# Refining a minibinder against a STAS/SEC14 domain protein

The target is a STAS/SEC14 domain-containing protein from Marinifilaceae.

Target sequence: MIKTKFNHQTGILEAQYIGNITLKDILDYIDATKDNTTYPRNLRILTDASQANMLLGHNDIETIVNANNESLKNYNYIVDALIVDKPVETALSLFFKLLSENNKYKAKVFSTPEGAEYWLTNLDMKSFA

Starting binder sequence: SKKAMVENLIATLKAKAKSKPAKKFTKKVTDAYEKSETGEDDEPFDYTLLSLSEEQLEALAGFIIAFVESN

The two are predicted to dock like this:
């Protein structure tokens, strides 16, 4: 399951992937983000997938990228810090990063929460134009 | 070595990429390698192409080649 909490003190959307994660779980999460009108249009996401088992094939990554691109139509830009701990999920996350990055979306993949949080809090958003 | 693995991957992609999307993705992979080599993307605990284990890099290369071949 994917749990979300928008942290109003930091302005960061906190997403946590828990247990066995299906393509449907991810697409529903992206659709909820796409339809959310209250998140900042310059969105920073802390995505903790360190406790997740991804039940995905590489073709599923392409589907996720396409859904992400539809969501980006409603945002100015999104930056996403992905925390992963497992070998296969790390490779999938880097594949996603390579396919998904464009002028409105940046992802980085981290092994620890500390690295991800540091990047998001010290990010110069003006450098993403 | 991991550098040799990534360089072989890029050469393979250049030979296989026929479509505009496949060629664009090949450039993305090449740019990511260059950043990993120069350290431009050197955040604490950040995963890059050269920071992966050989097993992880083989898995990633498989995903990338499959994408380029299907496009």
């Amino acid at each position: 399951m994917i749990k979300t909490k928008f942290n109003h003190q930091t302005g960061i959307l906190e997403a946590q992937y828990i247990g066995n994660i299906t393509l449907k779980d991810i697409l529903d999460y992206i659709d909820a983000t796409k339809d959310n009108t209250t998140y900042p249009r310059n969105l920073r996401i802390l995505t903790d997938a360190s406790q997740a088992n991804m039940l995905l094939g590489h073709n599923d990554i392409e589907t996720i990228v396409n859904a992400n691109n539809e969501s980006l139509k409603n945002y100015n830009y999104i930056v996403d810090a992905l925390i992963v701990d497992k070998p296969v999920e790390t490779a999938l996350s880097l594949f996603f990063k390579l396919l998904s990055e464009n002028n409105k979306y940046k992802a980085k993949v981290f092994s620890t929460p500390e690295g991800a949080e540091y990047w998001l809090t010290n990010l110069d958003m003006k450098s993403f134009a | 070595s991991k550098k040799a693995m990534v360089e072989n991957l890029i050469a393979t992609l250049k030979a296989k990429a026929k479509s505009k999307p496949a060629k664009k993705f090949t450039k993305k992979v090449t740019d990511a390698y260059e950043k990993s080599e120069t350290g431009e993307d050197d955040e604490p605990f950040d995963y890059t192409l050269l920071s992966l284990s050989e097993e992880q890099l083989e898995a990633l290369a498989g995903f990338i080649i499959a994408f380029v071949e299907s496009n």

Every structure and outcome here comes from prediction rather than measurement.

## 1. K28F, Y47E and F67Y

The starting binder is the first incumbent, the design to beat. Its Lys28 hydrogen-bonds to the backbone of target Leu98 and Glu101. Its Tyr47 pairs backbones with target Val109 and lies against Thr90, Leu94 and Phe110, while its Phe67 touches target Glu62, Phe95 and Leu99.

Following these changes, the target is predicted to be bound less well than by the incumbent, which stays. Binder Tyr67 keeps the old contacts, but Phe28 trades hydrogen bonds for packing against target Leu98, and binder Glu47 finds no lasting partner. Either loss could be responsible.

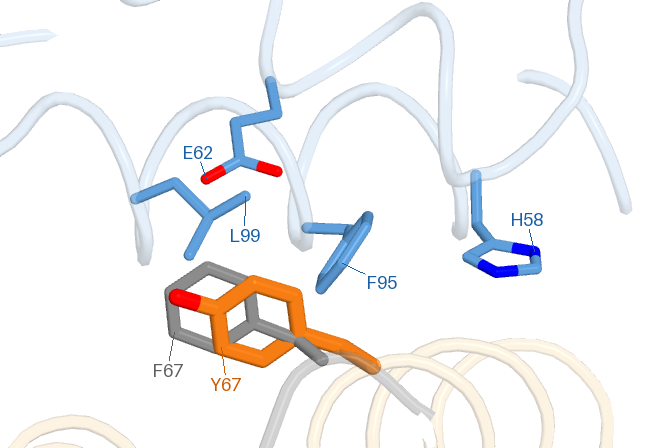
F67Y, with the old side chain in gray, the new one in orange, and target His58, Glu62, Phe95 and Leu99 in blue. Here and below, any dashes link polar atoms that lie close in one sampled model; a bond that most other predictions lack is treated as absent in the text.

## 2. K28R, L52F and F63I

Besides Lys28, this candidate changes binder Leu52, which rests on target Leu94, and binder Phe63, which sits among target His58, Ala91, Leu92 and Phe95.

The variant is predicted to lose much of its affinity and is dropped. It cannot be placed reliably on the target, so no contacts explain the loss.

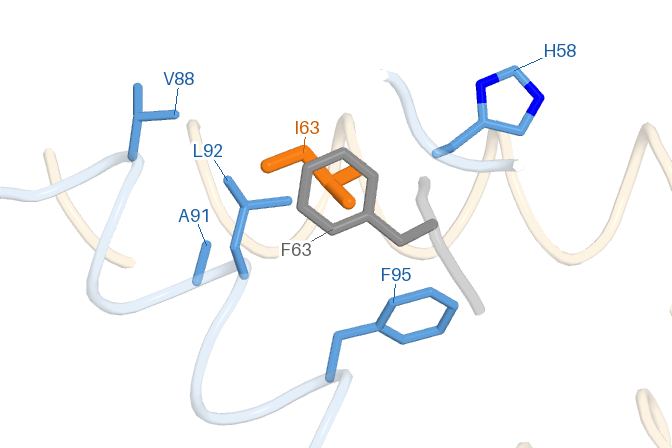
F63I beside target His58, Ala91, Leu92 and Phe95.

## 3. P44H, I64D and F67S

Binder Pro44, in a loop, only grazes target Phe110. On the binder's third helix, Ile64 and Phe67 both lean on target Phe95.

After these changes, the modelled binder holds on far more loosely than the incumbent does, and it is set aside. Its placement is uncertain. Putting charged and polar groups against a hydrophobic surface is a plausible cause, though no single change can be blamed.

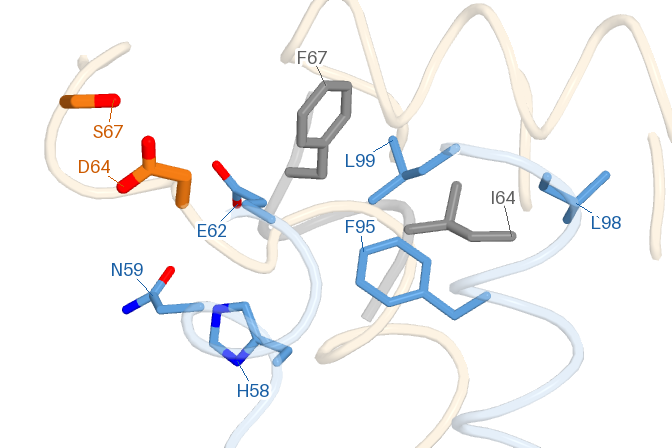
F67S and I64D, overlaid on the earlier design's pose, near target Glu62, Phe95, Leu98 and Leu99.

## 4. D41G

Asp41, in the binder's loop, forms a salt bridge with target Lys108.

D41G leaves predicted binding about unchanged, and Asp41 stays. The glycine hydrogen-bonds to the same lysine through its backbone, and binder Pro44 gains contact with target Tyr118. The salt bridge seems either to contribute little or to be easily replaced.

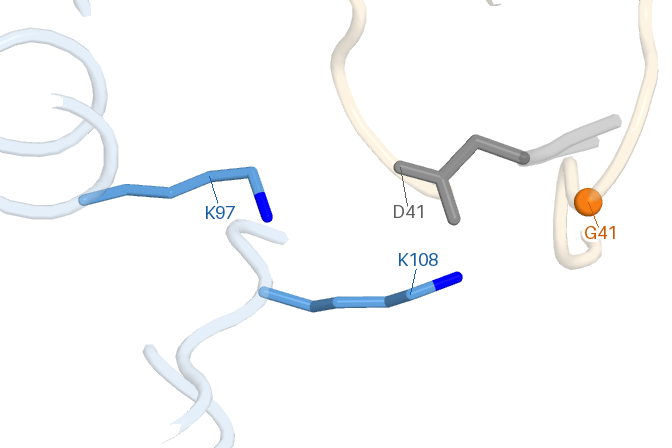
D41G with target Lys97 and Lys108.

## 5. K28M

From the binder's second helix, Lys28 donates hydrogen bonds to the backbone of target Leu98 and Glu101.

K28M is expected to weaken binding, so lysine stays. Binder Met28 merely brushes target Leu98. Methionine has similar reach but no charged amino group, which suggests that the polar tip of lysine is what counts.

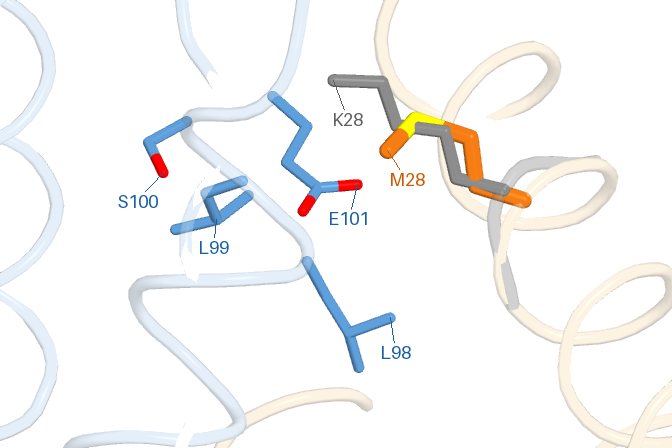
K28M beside target Leu98, Leu99, Ser100 and Glu101.

## 6. F25V, F63W and F67R

Binder Phe25, Phe63 and Phe67 cluster around target Phe95, with the first also covering target Leu98 and Leu99.

Following these changes, the target is predicted to be bound far less well than by the incumbent, which remains. No dependable pose emerges. Shrinking one ring to valine, enlarging another and replacing the third with a charge probably disrupts the hydrophobic cluster.

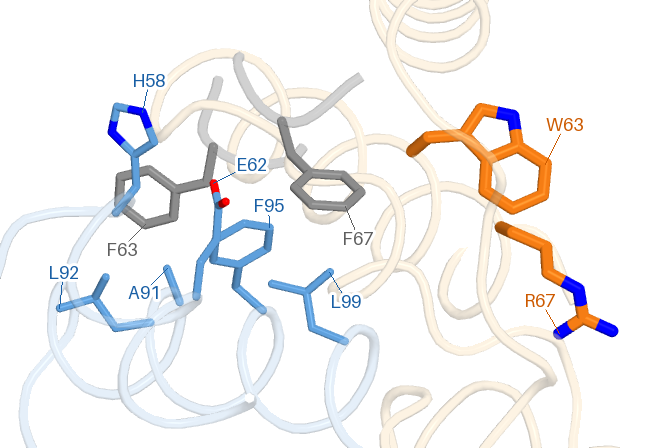
F63W and F67R, overlaid on the earlier design's pose, with target His58, Glu62, Leu92 and Phe95.

## 7. D46S

Asp46, in the binder's loop, makes a salt bridge with target Lys108.

The D46S variant is predicted to gain a great deal of affinity and becomes the incumbent. Binder Ser46 settles against target Phe110. The backbone of binder Phe45 gains a hydrogen bond to target Ser111, and binder Lys28 gains one to the backbone of target Leu99. A small, neutral side chain may let this acidic loop sit better along the target's strand, outweighing the lost salt bridge.

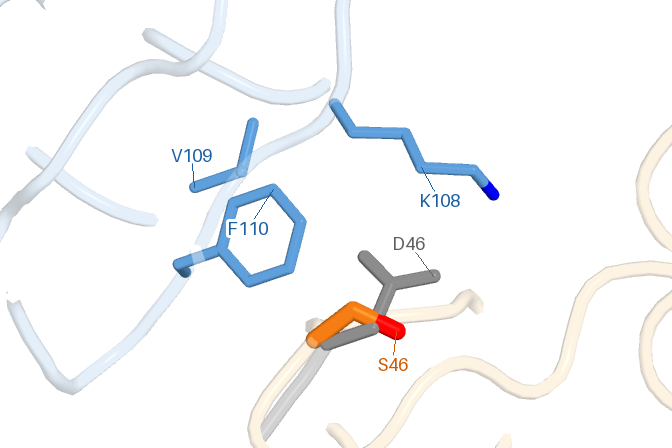
D46S alongside target Lys108, Val109 and Phe110.

## 8. K28Y

Binder Lys28 now hydrogen-bonds to the backbone of target Leu98, Leu99 and Glu101.

After K28Y, the binder is predicted to hold on far more loosely than the incumbent does, so the change is dropped. The tyrosine only skims target Leu98. Its rigid ring probably cannot stand in for a flexible, positively charged donor among the carbonyls at the end of the target's helix.

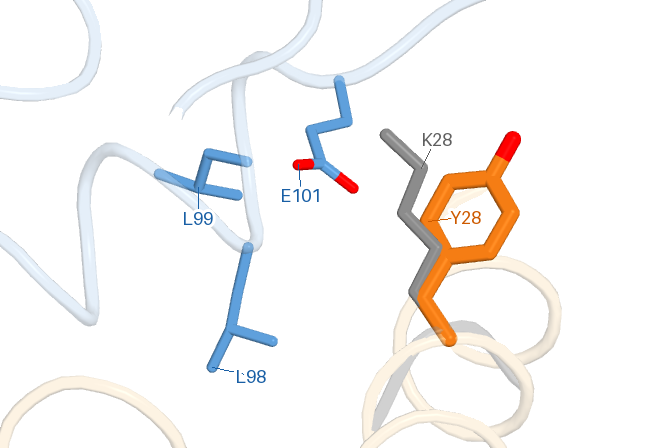
K28Y near target Leu98, Leu99 and Glu101.

## 9. F45M

Binder Phe45 hydrogen-bonds through its backbone to target Ser111 and also touches target Thr112 and Gly115.

F45M leaves computed binding essentially unchanged and is not adopted. Methionine keeps the hydrogen bonds and the contact with target Thr112, but loses Gly115. The aromatic ring appears dispensable.

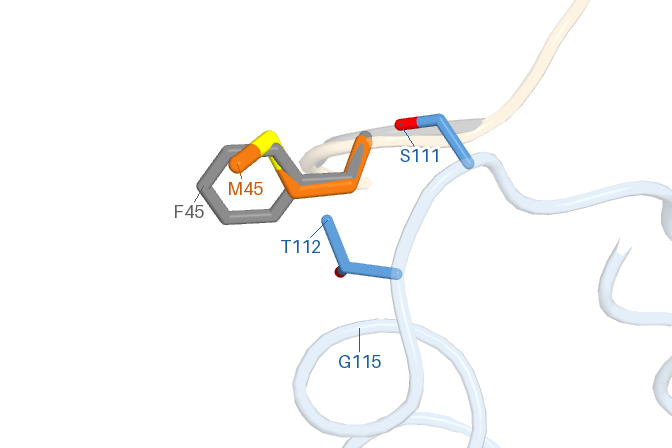
F45M with target Ser111, Thr112 and Gly115.

## 10. K28F, Y47W and F63V

Binder Lys28 bonds to the target's helix end, binder Tyr47 lies between target Leu94 and Val109, and binder Phe63 meets target Ala91, Leu92 and Phe95.

These changes are expected to weaken binding greatly, and the incumbent stands. There is no trustworthy pose to inspect. Losing lysine is costly in candidates 5 and 8, but the share of each change here is unknown.

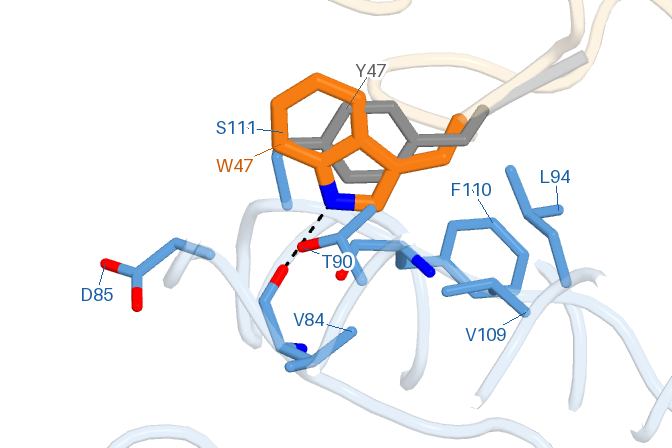
Y47W among target Val84, Thr90, Leu94, Val109 and Phe110.

## 11. K28R, P44S and Q56E

Along with Lys28, this candidate changes binder Pro44, in faint contact with target Phe110 and Gly115, and binder Gln56, which rests on target Pro87.

Following these changes, the target is predicted to be bound much more weakly than by the incumbent, which is kept. Binder Arg28 retains only the hydrogen bond to target Leu98. Binder Ser44 has no stable partner, while Glu56 touches target Pro87 and Thr90. Binder Phe45 leaves target Ser111 and Thr112 for Leu98. Removing proline may loosen the loop, although this candidate does not isolate that effect.

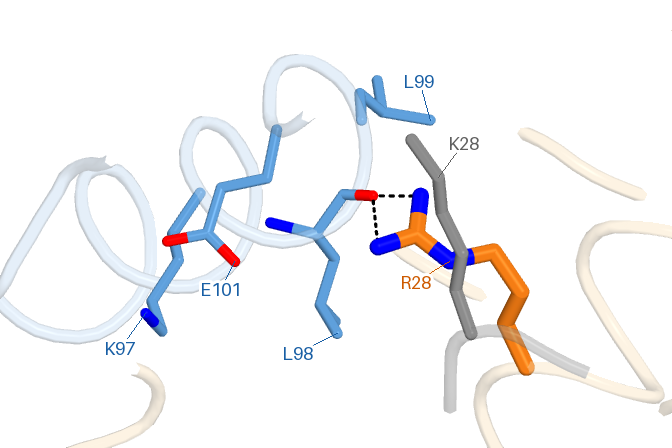
K28R beside target Lys97, Leu98, Leu99 and Glu101.

## 12. K28M, D41E and F67I

In the incumbent, Lys28 bonds to the target's helix end, the Asp41 backbone bonds to target Lys108, and Phe67 touches target Glu62, Phe95 and Leu99.

This variant is predicted to lose affinity sharply and is discarded. Its binding mode is unresolved. K28M is unfavorable alone, and removing the ring of binder Phe67 may add to the cost.

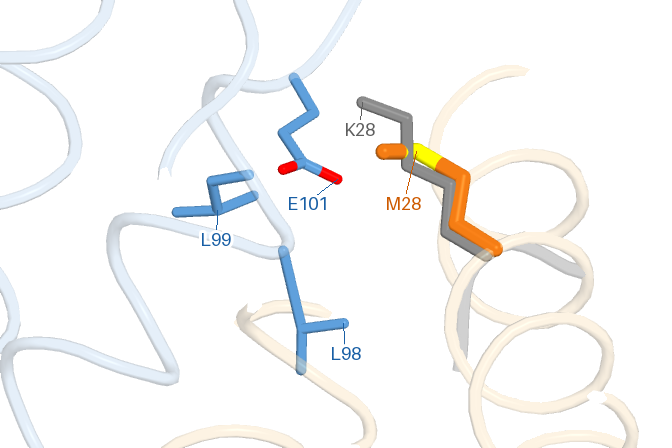
K28M, overlaid on the earlier design's pose, near target Leu98, Leu99 and Glu101.

## 13. S46I

Binder Ser46 lies against target Phe110.

After S46I, the modelled binder grips the target far more loosely than the incumbent does, so serine stays. Isoleucine makes no lasting target contact, and the interface shifts. Binder Glu43 leaves target Trp119 and forms a salt bridge with Lys108, binder Phe45 reaches target Leu98, and binder Phe25 loses target Phe95. A bulky, branched side chain probably does not fit the loop arrangement that serine allows.

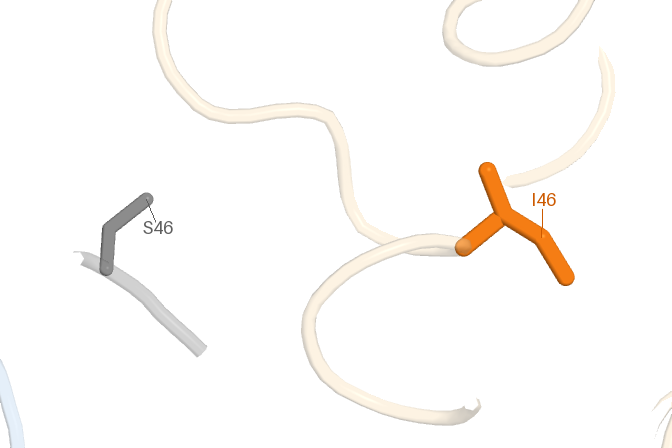
S46I, with the old binder overlaid on the new pose and no target residue near enough to draw.

## 14. L52I

Binder Leu52, in the loop before the third helix, touches target Leu94.

L52I leaves predicted binding much as it is, and leucine is retained. Isoleucine touches the same residue, suggesting that either hydrophobic shape serves here.

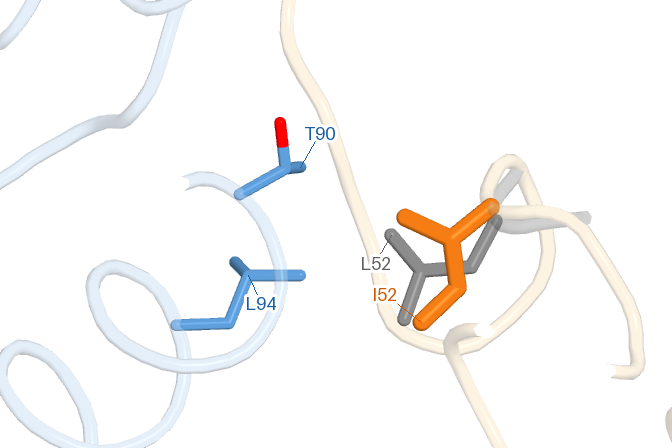
L52I beside target Thr90 and Leu94.

## 15. F45G

Binder Phe45 contacts target Thr112 and Gly115, while its backbone bonds to target Ser111.

F45G is expected to improve binding, and this candidate becomes the incumbent, carrying D46S with it. Glycine gives up the packing but keeps the hydrogen bonds, and binder Ser46 gains contact with target Lys108. Taken with F45M, this suggests that the backbone does the work here, and glycine's flexibility may ease its fit.

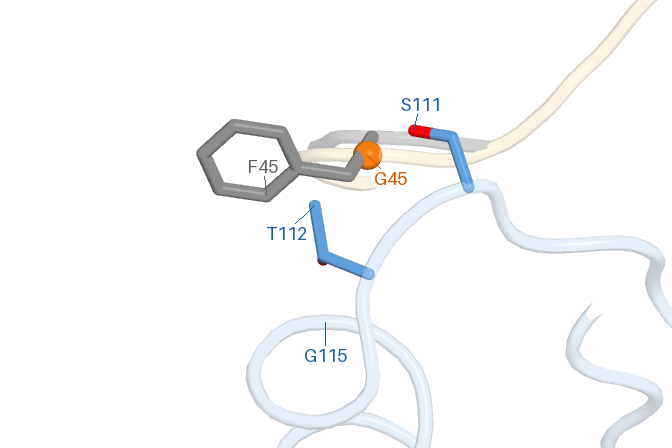
F45G with target Ser111, Thr112 and Gly115.

## 16. P21K, Q56R and I64T

Pro21, in the binder's second helix, has no regular target partner. Binder Gln56 now touches target Pro87 and Thr90, and binder Ile64 touches target Phe95.

Following these changes, the target is predicted to be bound better than by the incumbent, and all three are kept. Binder Lys21 forms a salt bridge with target Glu62, which binder Phe67 no longer touches. Binder Arg56 keeps the old packing and adds a hydrogen bond to the backbone of target Asp85. Binder Thr64 still meets target Phe95, and binder Tyr47 gains contact with target Val84. The new polar interactions plausibly help, but no change can be credited alone.

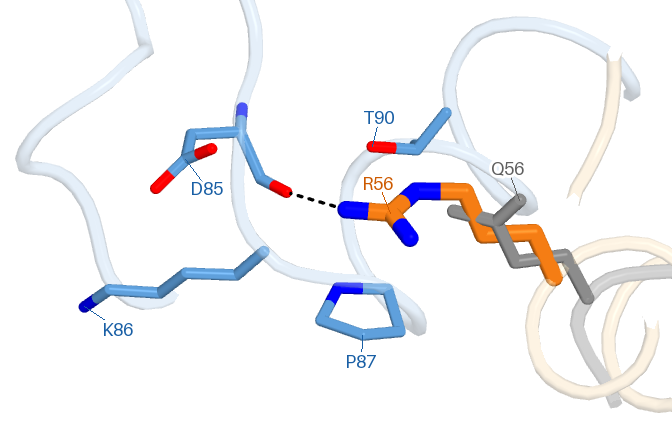
Q56R beside target Asp85, Lys86, Pro87 and Thr90.

## The resulting design

Candidate 16 ranks best overall. It carries P21K, F45G, D46S, Q56R and I64T, has a confidently modelled interface, and is predicted to bind far better than the starting binder.

Final binder sequence: SKKAMVENLIATLKAKAKSKKAKKFTKKVTDAYEKSETGEDDEPGSYTLLSLSEERLEALAGFTIAFVESN

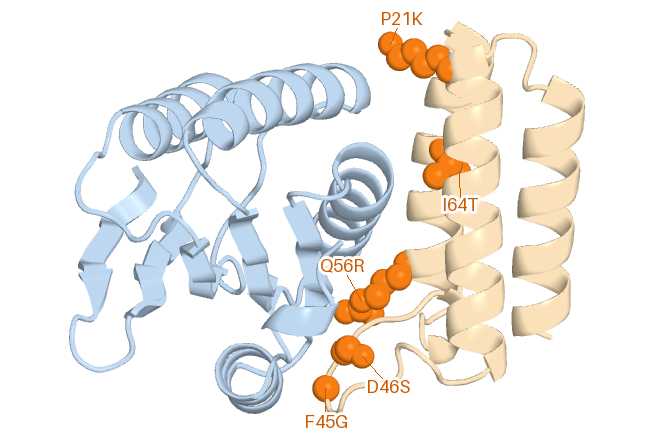
The whole final complex, with the target in pale blue, the binder in pale orange and the side chains that differ from the start as orange spheres.

## What this target wants from a binder

The predictions favor a binder loop that pairs its backbone with target Val109 and Ser111. In that loop, glycine does best among the residues tried at position 45, and serine does far better than aspartate or isoleucine at 46. Binder Tyr47 supplies a broad aromatic contact between the target's strand and helix.

The hydrophobic face formed by target Leu94, Phe95, Leu98 and Leu99 is covered by binder Phe25, Leu52, Leu60, Phe63 and Phe67. Isoleucine also serves at 52. Every candidate that replaces one of these phenylalanines or Tyr47 ranks lower, though always alongside other changes, so their individual importance is inferred.

At the edges, the predictions favor lysine at binder position 28, donating hydrogen bonds to the target's helix end. Binder Lys21 and Arg56, reaching target Glu62 and the Asp85 backbone, are supported only as a set with Thr64. The predictions argue against hydrophobic or aromatic residues at binder position 28, against bulk or negative charge at 46, and against keeping a salt bridge to target Lys108 at the expense of the loop's fit.